# Mutating an antibody against an ArsR family regulator

The target is a bacterial transcriptional regulator of the ArsR family: MEFDSAISAFSALSQETRLQALRLLVKKGPGGLSAGALAEALGVSAPTMSFHLKELANAGLVLSRKTGRSVIYAADYAGVRALVDFLLADCCQGDPRLCGPYVIKEKQETAV

The starting antibody Fv, numbered sequentially along each chain: VH: QVQLQQSGADLVRPGASVKLSCTASGFDINDVSMHWVKQRPEQGLEWIGRIQALLKFAKYAPKFQDKATLTADTSSNTAYLQLSSLTSEDTAVYYCGRFQEKPSWGQGTTLTVSS VL: DIVMTQSQKLMSTSVGDRVSITCKASQIVGTDLAWYQQKPGQSPKPLIYLASTRHTGVPDRFTGSGSGTDFTLTINNVQSDDLADYFCLQSLSSPFTFGAGTKLELK

This is the structural model for those sequences.
């Protein structure tokens, strides 16, 4: 993950409704939720929720799919993992006291 | 048929704490935000806050941050409002509810704080 | 905090009249505006959400209009059952805030 993508993802998560929406979608699993169901869960209007879901999708944090006439949103688990891996890249030098059991594979040296 | 059943009227002394309950039927409280509202005859309606039980997240109006605590018990499908350090200003009717497209309000709980 | 102002505290009307109740927000709330009816001793009854959408079971003589900061609840052909308090609620921004209410009474 590049720095610009990480900045975009953190900017998208730096808002209460968007952070809560991602947390709910992560807990729901790949089956996801509609914008309407998320709006009910988070106490916002359906138009407001749809705006936030677009922002999350543009940041690579959620995916959408059509099921009939409905749009279902789910967490992009690969995108979420990539963001965590970005934060912890080269972290801890393998010391679990610093990062817990999270193990980052040592990067390979690349030519200049 | 969505219903919100609130606990009965309560009479308490100043300085005490009280915990009001709101039991939902016809829906799972994990799926919605549950809101609490205070009503006094001459001061109107005041939003206290909301809780999202699944996220264990509550948000409060600034006026109520040091007065109110919102909790939920998902096994009993019940939301709670705890009010601390009660004064006569806390005498009111308290409602729980869900807002937005599928609103439902409880019947209200009258709290009286008196010496 | 967004202040919701209902400038008329009391409106007198007659059965069959058309009345308009106004609500003004101190900041833009878009369409995140609801209207409620409340009778003495009862919880608020939802009428309108998203500024103009009637809740299920609300008679079509109730109409909501406006967006942004200026909102109106219009009651056509007022019935005696419509005599109540009416509140607006903004739900765009925490804390959610209510208007002080407008009481509709019979002349």
């Amino acid at each position: 993950m590049e720095f610009d993508s990480a900045i975009s993802a953190f900017s998208a998560l730096s808002q209460e409704t968007r952070l809560q929406a991602l947390r709910l979608l992560v807990k729901k699993g790949p089956g996801g939720l509609s914008a309407g169901a998320l709006a009910e869960a988070l106490g916002v209007s359906a138009p407001t929720m749809s705006f936030h879901l677009k922002e999350l999708a543009n940041a690579g944090l959620v995916l959408s799919r059509k099921t009939g006439r409905s749009v279902i949103y789910a967490a992009d688990y690969a995108g979420v993992r990539a963001l965590v891996d970005f934060l912890l890249a080269d972290c801890c030098q393998g010391d679990p006291r610093l990062c817990g059991p999270y193990v980052i594979k040592e990067k390979q040296e690349t030519a200049v | 048929q969505v219903q919100l059943q609130q606990s009965g009227a309560d009479l308490v002394r100043p300085g005490a704490s009280v915990k009001l309950s709101c039991t939902a039927s016809g829906f799972d409280i994990n799926d919605v935000s549950m809101h609490w509202v205070k009503q006094r005859p001459e001061q109107g309606l005041e939003w206290i806050g909301r809780i999202q039980a699944l996220l264990k997240f509550a948000k409060y109006a600034p006026k109520f941050q040091d007065k109110a605590t919102l909790t939920a018990d998902t096994s009993s499908n019940t939301a709670y409002l705890q009010l601390s350090s009660l004064t006569s200003e806390d005498t009111a009717v308290y409602y729980c509810g869900r807002f937005q497209e599928k609103p439902s309000w409880g019947q209200g709980t009258t709290l009286t704080v008196s010496s | 905090d967004i202040v919701m102002t209902q400038s008329q505290k009391l409106m007198s009307t007659s059965v069959g009249d058309r009345v308009s109740i106004t609500c003004k927000a101190s900041q833009i709330v878009g369409t995140d505006l609801a209207w409620y009816q409340q009778k003495p001793g009862q919880s608020p009854k939802p009428l309108i959400y998203l500024a103009s959408t009637r809740h299920t079971g609300v008679p079509d003589r109730f109409t909501g209009s406006g967006s942004g900061t200026d909102f109106t609840l219009t009651i056509n052909n007022v019935q005696s059952d419509d005599l109540a308090d009416y509140f607006c609620l903004q739900s765009l921004s925490s804390p959610f805030t209510f208007g002080a209410g407008t009481k509709l009474e019979l002349k």

All structures and binding effects here are model predictions, and experiments might show something different.

## Heavy-chain Ser33 to His and Phe57 to Leu

What happens when two heavy-chain loops change together? Ser33, in CDR-H1, hydrogen-bonds to the backbone of target Glu40 and Ala41. Phe57, in CDR-H2, rests against target Glu16 and Gln20.

Result: Predicted affinity decreases sharply, and the starting design remains the reference. The variant cannot be placed reliably on the target, so neither mutation can be singled out.

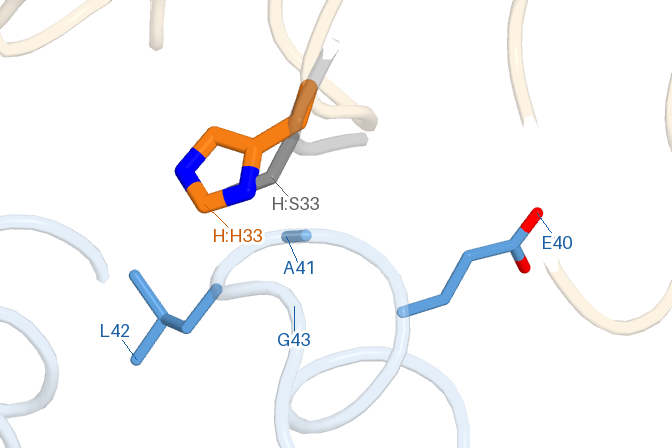
Heavy-chain Ser33 to His near target Glu40 to Gly43, with the old side chain gray, the new one orange and target residues blue. Dashes in these pictures mark polar contacts in a single prediction; the text counts only contacts that most of the models share.

## Heavy-chain Ser33 to Phe

Can an aromatic ring replace the small serine that bonds to target Glu40 and Ala41?

Result: The mutation is predicted to weaken binding. Phe33 contacts target Leu42 but loses the backbone bonds, and heavy-chain Arg50 loses its links to target Glu16 and Gln20. The ring probably keeps the two backbones apart.

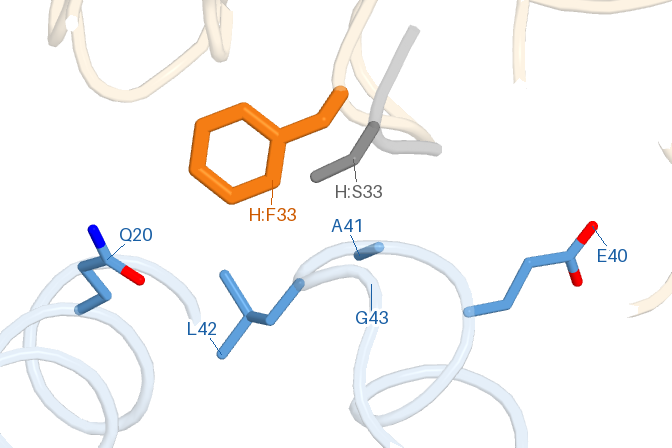
Heavy-chain Ser33 to Phe, with target Gln20 and Glu40 to Gly43.

## Heavy-chain Leu54 to Tyr

Leu54, in CDR-H2, lies against Leu24 and Lys27 on a target helix. How does a larger side chain fare?

Result: Predicted affinity is lower. Tyr54 keeps both contacts, reaches target Lys28 and adds a backbone hydrogen bond with Lys27. Other hydrogen bonds form nearby, while heavy-chain Arg50 loses its bond to target Gln20. These contacts do not readily explain the decline.

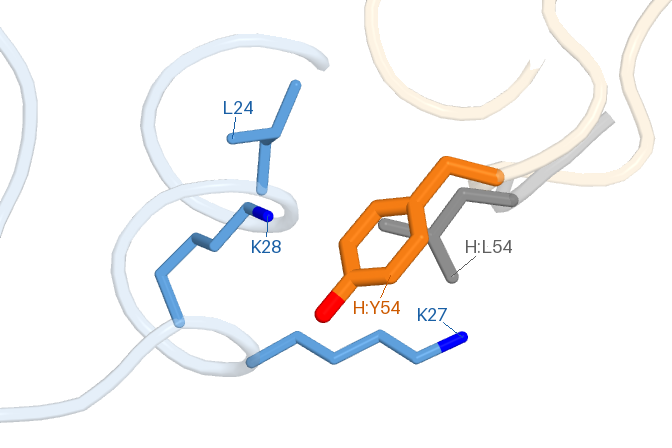
Heavy-chain Leu54 to Tyr beside target Leu24, Lys27 and Lys28.

## Light-chain Leu50 to Gln

Leu50, in CDR-L2, sits against target Pro47. Does a polar side chain suit this spot?

Result: Glutamine is expected to reduce affinity. It only grazes target Ala46 and Pro47, suggesting that an amide is a poorer partner than leucine for the nonpolar proline ring.

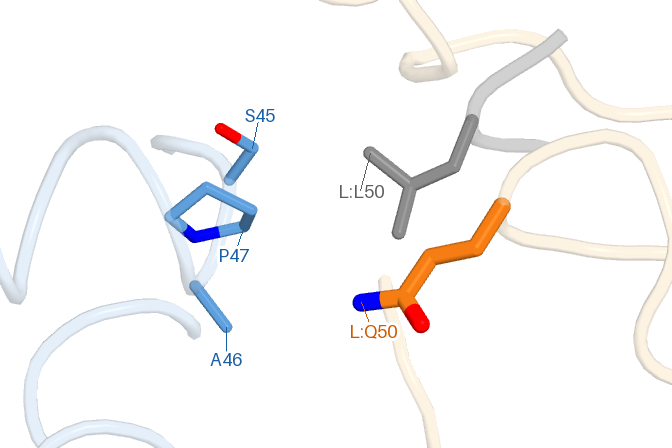
Light-chain Leu50 to Gln near target Ser45, Ala46 and Pro47.

## Light-chain Leu50 to Gly

What if the side chain touching target Pro47 is removed altogether?

Result: Predicted affinity decreases. Gly50 makes no lasting contact with the target, so leucine's hydrophobic contact appears to be worth keeping.

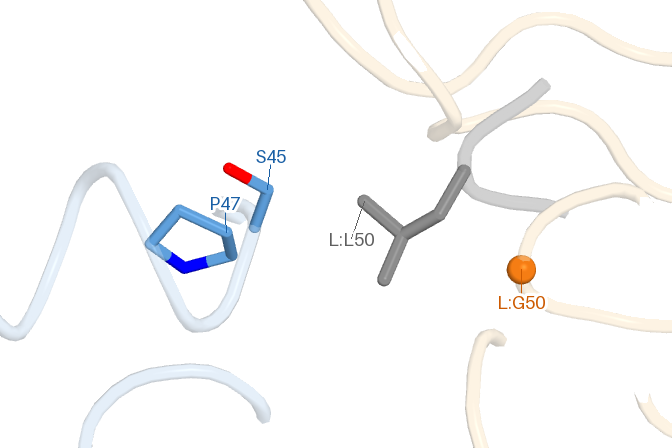
Light-chain Leu50 to Gly, with target Ser45 and Pro47.

## Heavy-chain Arg98 to Lys

Arg98, in CDR-H3, forms a salt bridge with target Glu40. Does it matter which residue supplies the positive charge?

Result: Lysine is predicted to strengthen binding, and this variant becomes the reference. The salt bridge persists. Heavy-chain Ser33 trades one hydrogen bond to target Ala41 for contact with Leu42, and heavy-chain Phe57 loses touch with target Glu16. The slimmer lysine may let the loops settle better, though the contacts give no clear cause.

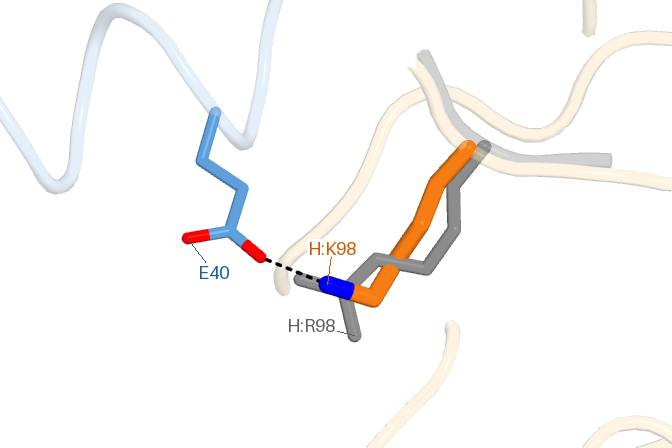
Heavy-chain Arg98 to Lys beside target Glu40.

## Heavy-chain Gln52 to Glu and Gln100 to Glu

Can acids stand in for two amides? Gln52, in CDR-H2, hydrogen-bonds to the backbone of target Ala41. Gln100, in CDR-H3, bonds to the backbone of target Gly43 and lies against Gly43 and Val44.

Result: Predicted affinity is much lower, and no dependable binding arrangement emerges. Charged glutamate cannot donate a hydrogen bond to a backbone carbonyl, and target Glu40 is nearby. Either problem could contribute, at either position.

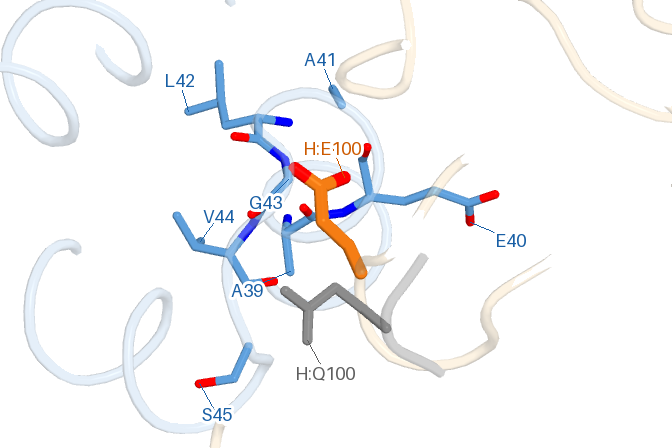
Heavy-chain Gln100 to Glu near target Ala39 to Ser45, with the variant laid onto the earlier design's pose.

## Heavy-chain Gln100 to Tyr

How does a ring compare with the glutamine that bonds to target Gly43 and touches Val44?

Result: The swap is expected to reduce affinity. Tyr100 spreads across target Gly43, Val44 and Ser45 but gives up the hydrogen bond. This loop seems to favor a well-placed polar partner over broader coverage.

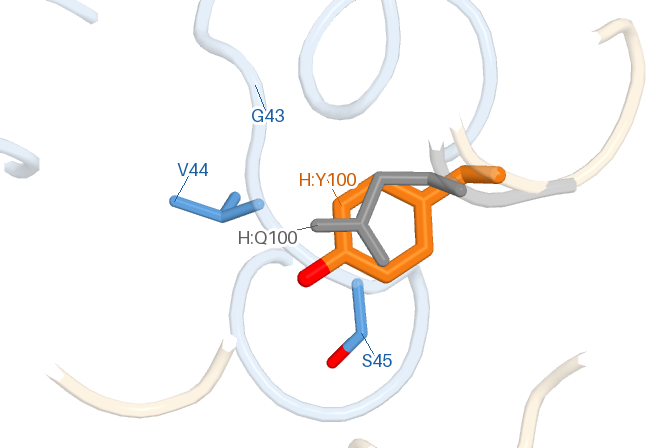
Heavy-chain Gln100 to Tyr with target Gly43, Val44 and Ser45.

## Light-chain Leu50 to Phe

Would a larger hydrophobic residue suit target Pro47, which Leu50 touches?

Result: Predicted affinity decreases steeply. Phe50 has no persistent target contact, and the heavy chain's contacts rearrange: Ser33 gains hydrogen bonds, while Asp31 loses its backbone bond to target Ala41. Together with the glutamine and glycine trials, this suggests that leucine's shape matters as well as its hydrophobicity.

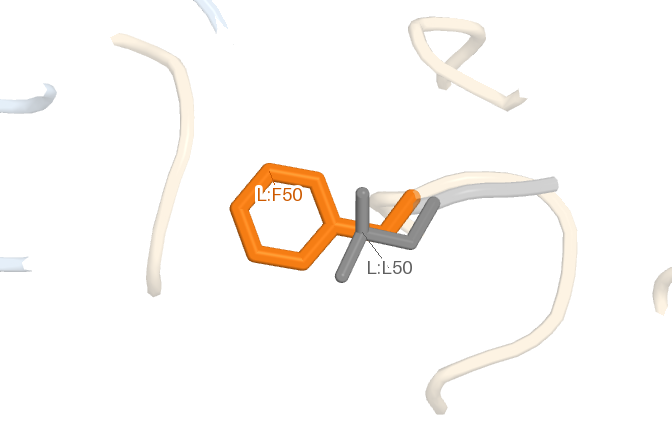
Light-chain Leu50 to Phe, with the old binder laid onto the new pose and no target residue close enough to draw.

## Heavy-chain His35 to Gln and light-chain Ser94 to Thr

Do residues at the fringe matter? Heavy-chain His35, in CDR-H1, just brushes target Gly43, and light-chain Ser94, in CDR-L3, has no regular target contact.

Result: Predicted affinity increases, and both mutations enter the reference. Gln35 still only brushes Gly43, and Thr94 makes no consistent contact. Heavy-chain Phe57 regains target Glu16, while heavy-chain Arg50 loses its bond to target Gln20. The benefit may be indirect and cannot be assigned to either mutation.

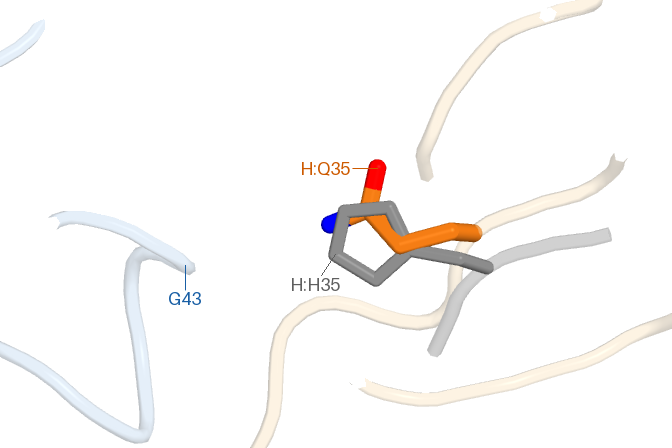
Heavy-chain His35 to Gln near target Gly43.

## Heavy-chain Ser33 to Glu and Lys98 to Gly

What follows from changing two partners of target Glu40? Ser33 bonds backbone to backbone with Glu40 and Ala41 and touches Leu42, while Lys98 supplies the salt bridge.

Result: The pair is predicted to weaken binding greatly. Glu33 keeps the backbone bonds and touches target Leu42 and Gly43, but Gly98 loses the salt bridge. Heavy-chain Arg50 and Gln100 also lose their bonds to the target backbone. Removing a positive charge and adding a negative one near Glu40 is plausibly costly, though their shares are unknown.

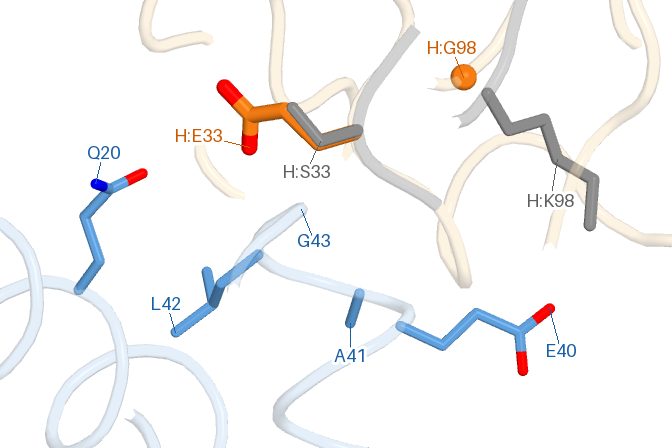
Heavy-chain Ser33 to Glu and Lys98 to Gly, with target Gln20 and Glu40 to Gly43.

## Light-chain Leu50 to Phe and Leu92 to Ser

How does phenylalanine fare alongside a second light-chain mutation? Leu50 contacts target Pro47, and Leu92, in CDR-L3, lightly touches target Thr48.

Result: Predicted affinity is lower. Neither new residue holds a target contact, and light-chain Asp32 loses its hydrogen bond to target Thr48. The drop is smaller than with Phe50 alone, but the reference has changed, so Ser92 cannot be credited.

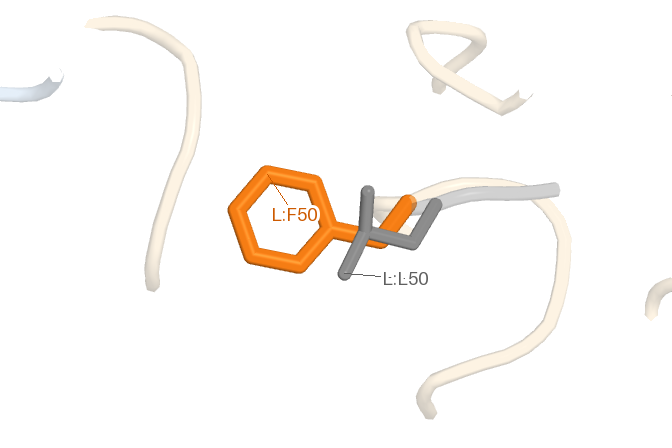
Light-chain Leu50 to Phe, with the old binder laid onto the new pose and no target residue within drawing range.

## Light-chain Pro95 to Val

Pro95, in CDR-L3, has no sustained contact with the target. Does replacing it make a difference?

Result: Valine is expected to enhance affinity and joins the reference. Val95 also stays off the target, but neighboring Thr94 now meets target Glu16. Heavy-chain Gln100 gains contact with target Gly43, while heavy-chain Arg50 loses its bond to target Leu42. Removing proline's backbone constraint may let the loop reposition.

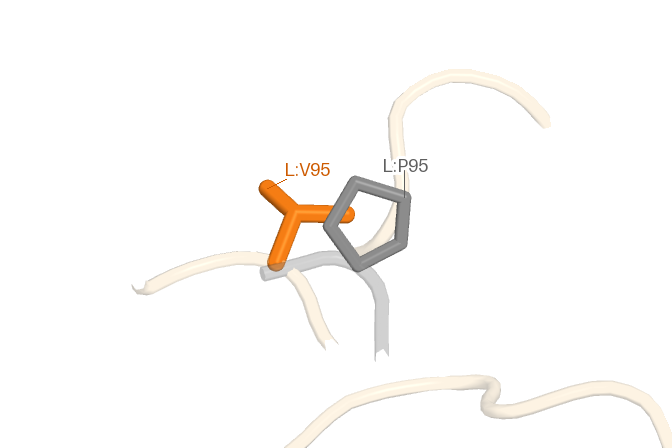
Light-chain Pro95 to Val, with no target residue near enough to draw.

## Heavy-chain Lys59 to Asp

Lys59, in CDR-H2, lies against target Glu16 and forms a salt bridge with it. What does reversing the charge do?

Result: Predicted affinity decreases markedly. Asp59 puts a negative charge close to Glu16, most likely turning attraction into repulsion.

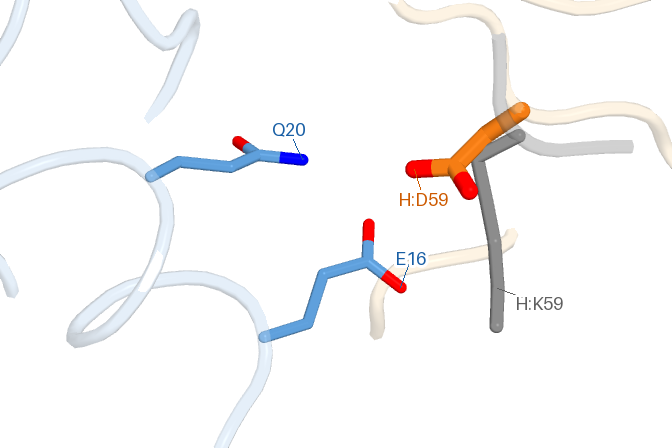
Heavy-chain Lys59 to Asp, with target Glu16 and Gln20.

## Heavy-chain Phe57 to Pro

Can proline take over from the ring that covers target Glu16 and Gln20?

Result: Proline is predicted to weaken binding. It makes no stable target contact, and heavy-chain Gln52 loses its bond to target Ala41. Proline probably lacks the reach and may also distort CDR-H2.

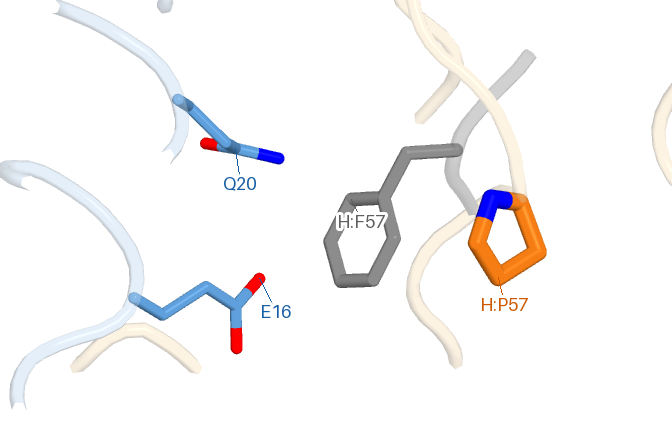
Heavy-chain Phe57 to Pro near target Glu16 and Gln20.

## The final design

The best design combines heavy-chain His35 to Gln and Arg98 to Lys with light-chain Ser94 to Thr and Pro95 to Val. Its predicted affinity is much higher than the starting antibody's, and its interface is modelled with confidence.

Its sequence is: VH: QVQLQQSGADLVRPGASVKLSCTASGFDINDVSMQWVKQRPEQGLEWIGRIQALLKFAKYAPKFQDKATLTADTSSNTAYLQLSSLTSEDTAVYYCGKFQEKPSWGQGTTLTVSS VL: DIVMTQSQKLMSTSVGDRVSITCKASQIVGTDLAWYQQKPGQSPKPLIYLASTRHTGVPDRFTGSGSGTDFTLTINNVQSDDLADYFCLQSLSTVFTFGAGTKLELK

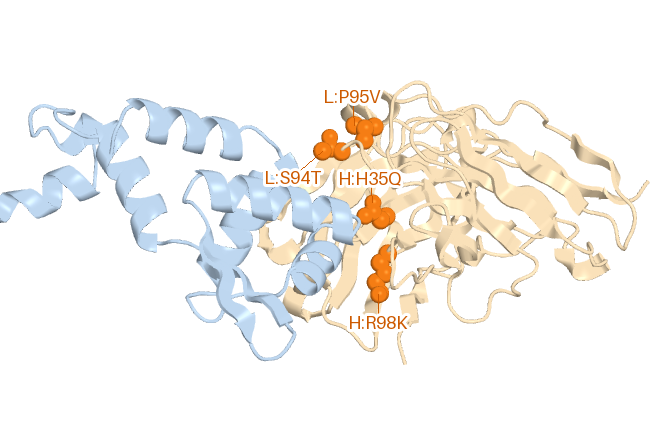
The final complex, with the target pale blue, the binder pale orange and side chains that differ from the start as orange spheres.

## What this target wants from a binder

The predictions favor positive charges facing the target's two interface glutamates: heavy-chain Arg50 and Lys59 at Glu16, and heavy-chain Lys98, in preference to arginine, at Glu40.

The target backbone from Glu40 to Gly43 suits close hydrogen-bonding partners, supplied by the backbones of heavy-chain Asp31 and the small Ser33, and by the amides of heavy-chain Gln52 and Gln100. Light-chain Asp32 bonds to target Ser45 and Thr48.

Hydrophobic side chains complete the interface. Heavy-chain Leu54, Leu55 and Phe57 cover the target helix from Glu16 to Lys27, and at target Pro47, light-chain Leu50 outperforms every replacement tried. At the fringe, the predictions favor light-chain Val95 and the pairing of heavy-chain Gln35 with light-chain Thr94.

They disfavor new acids near target Glu16 or Glu40, proline at heavy-chain position 57, and aromatic rings at heavy-chain positions 33, 54 and 100 or light-chain position 50, even where a ring touches more of the target.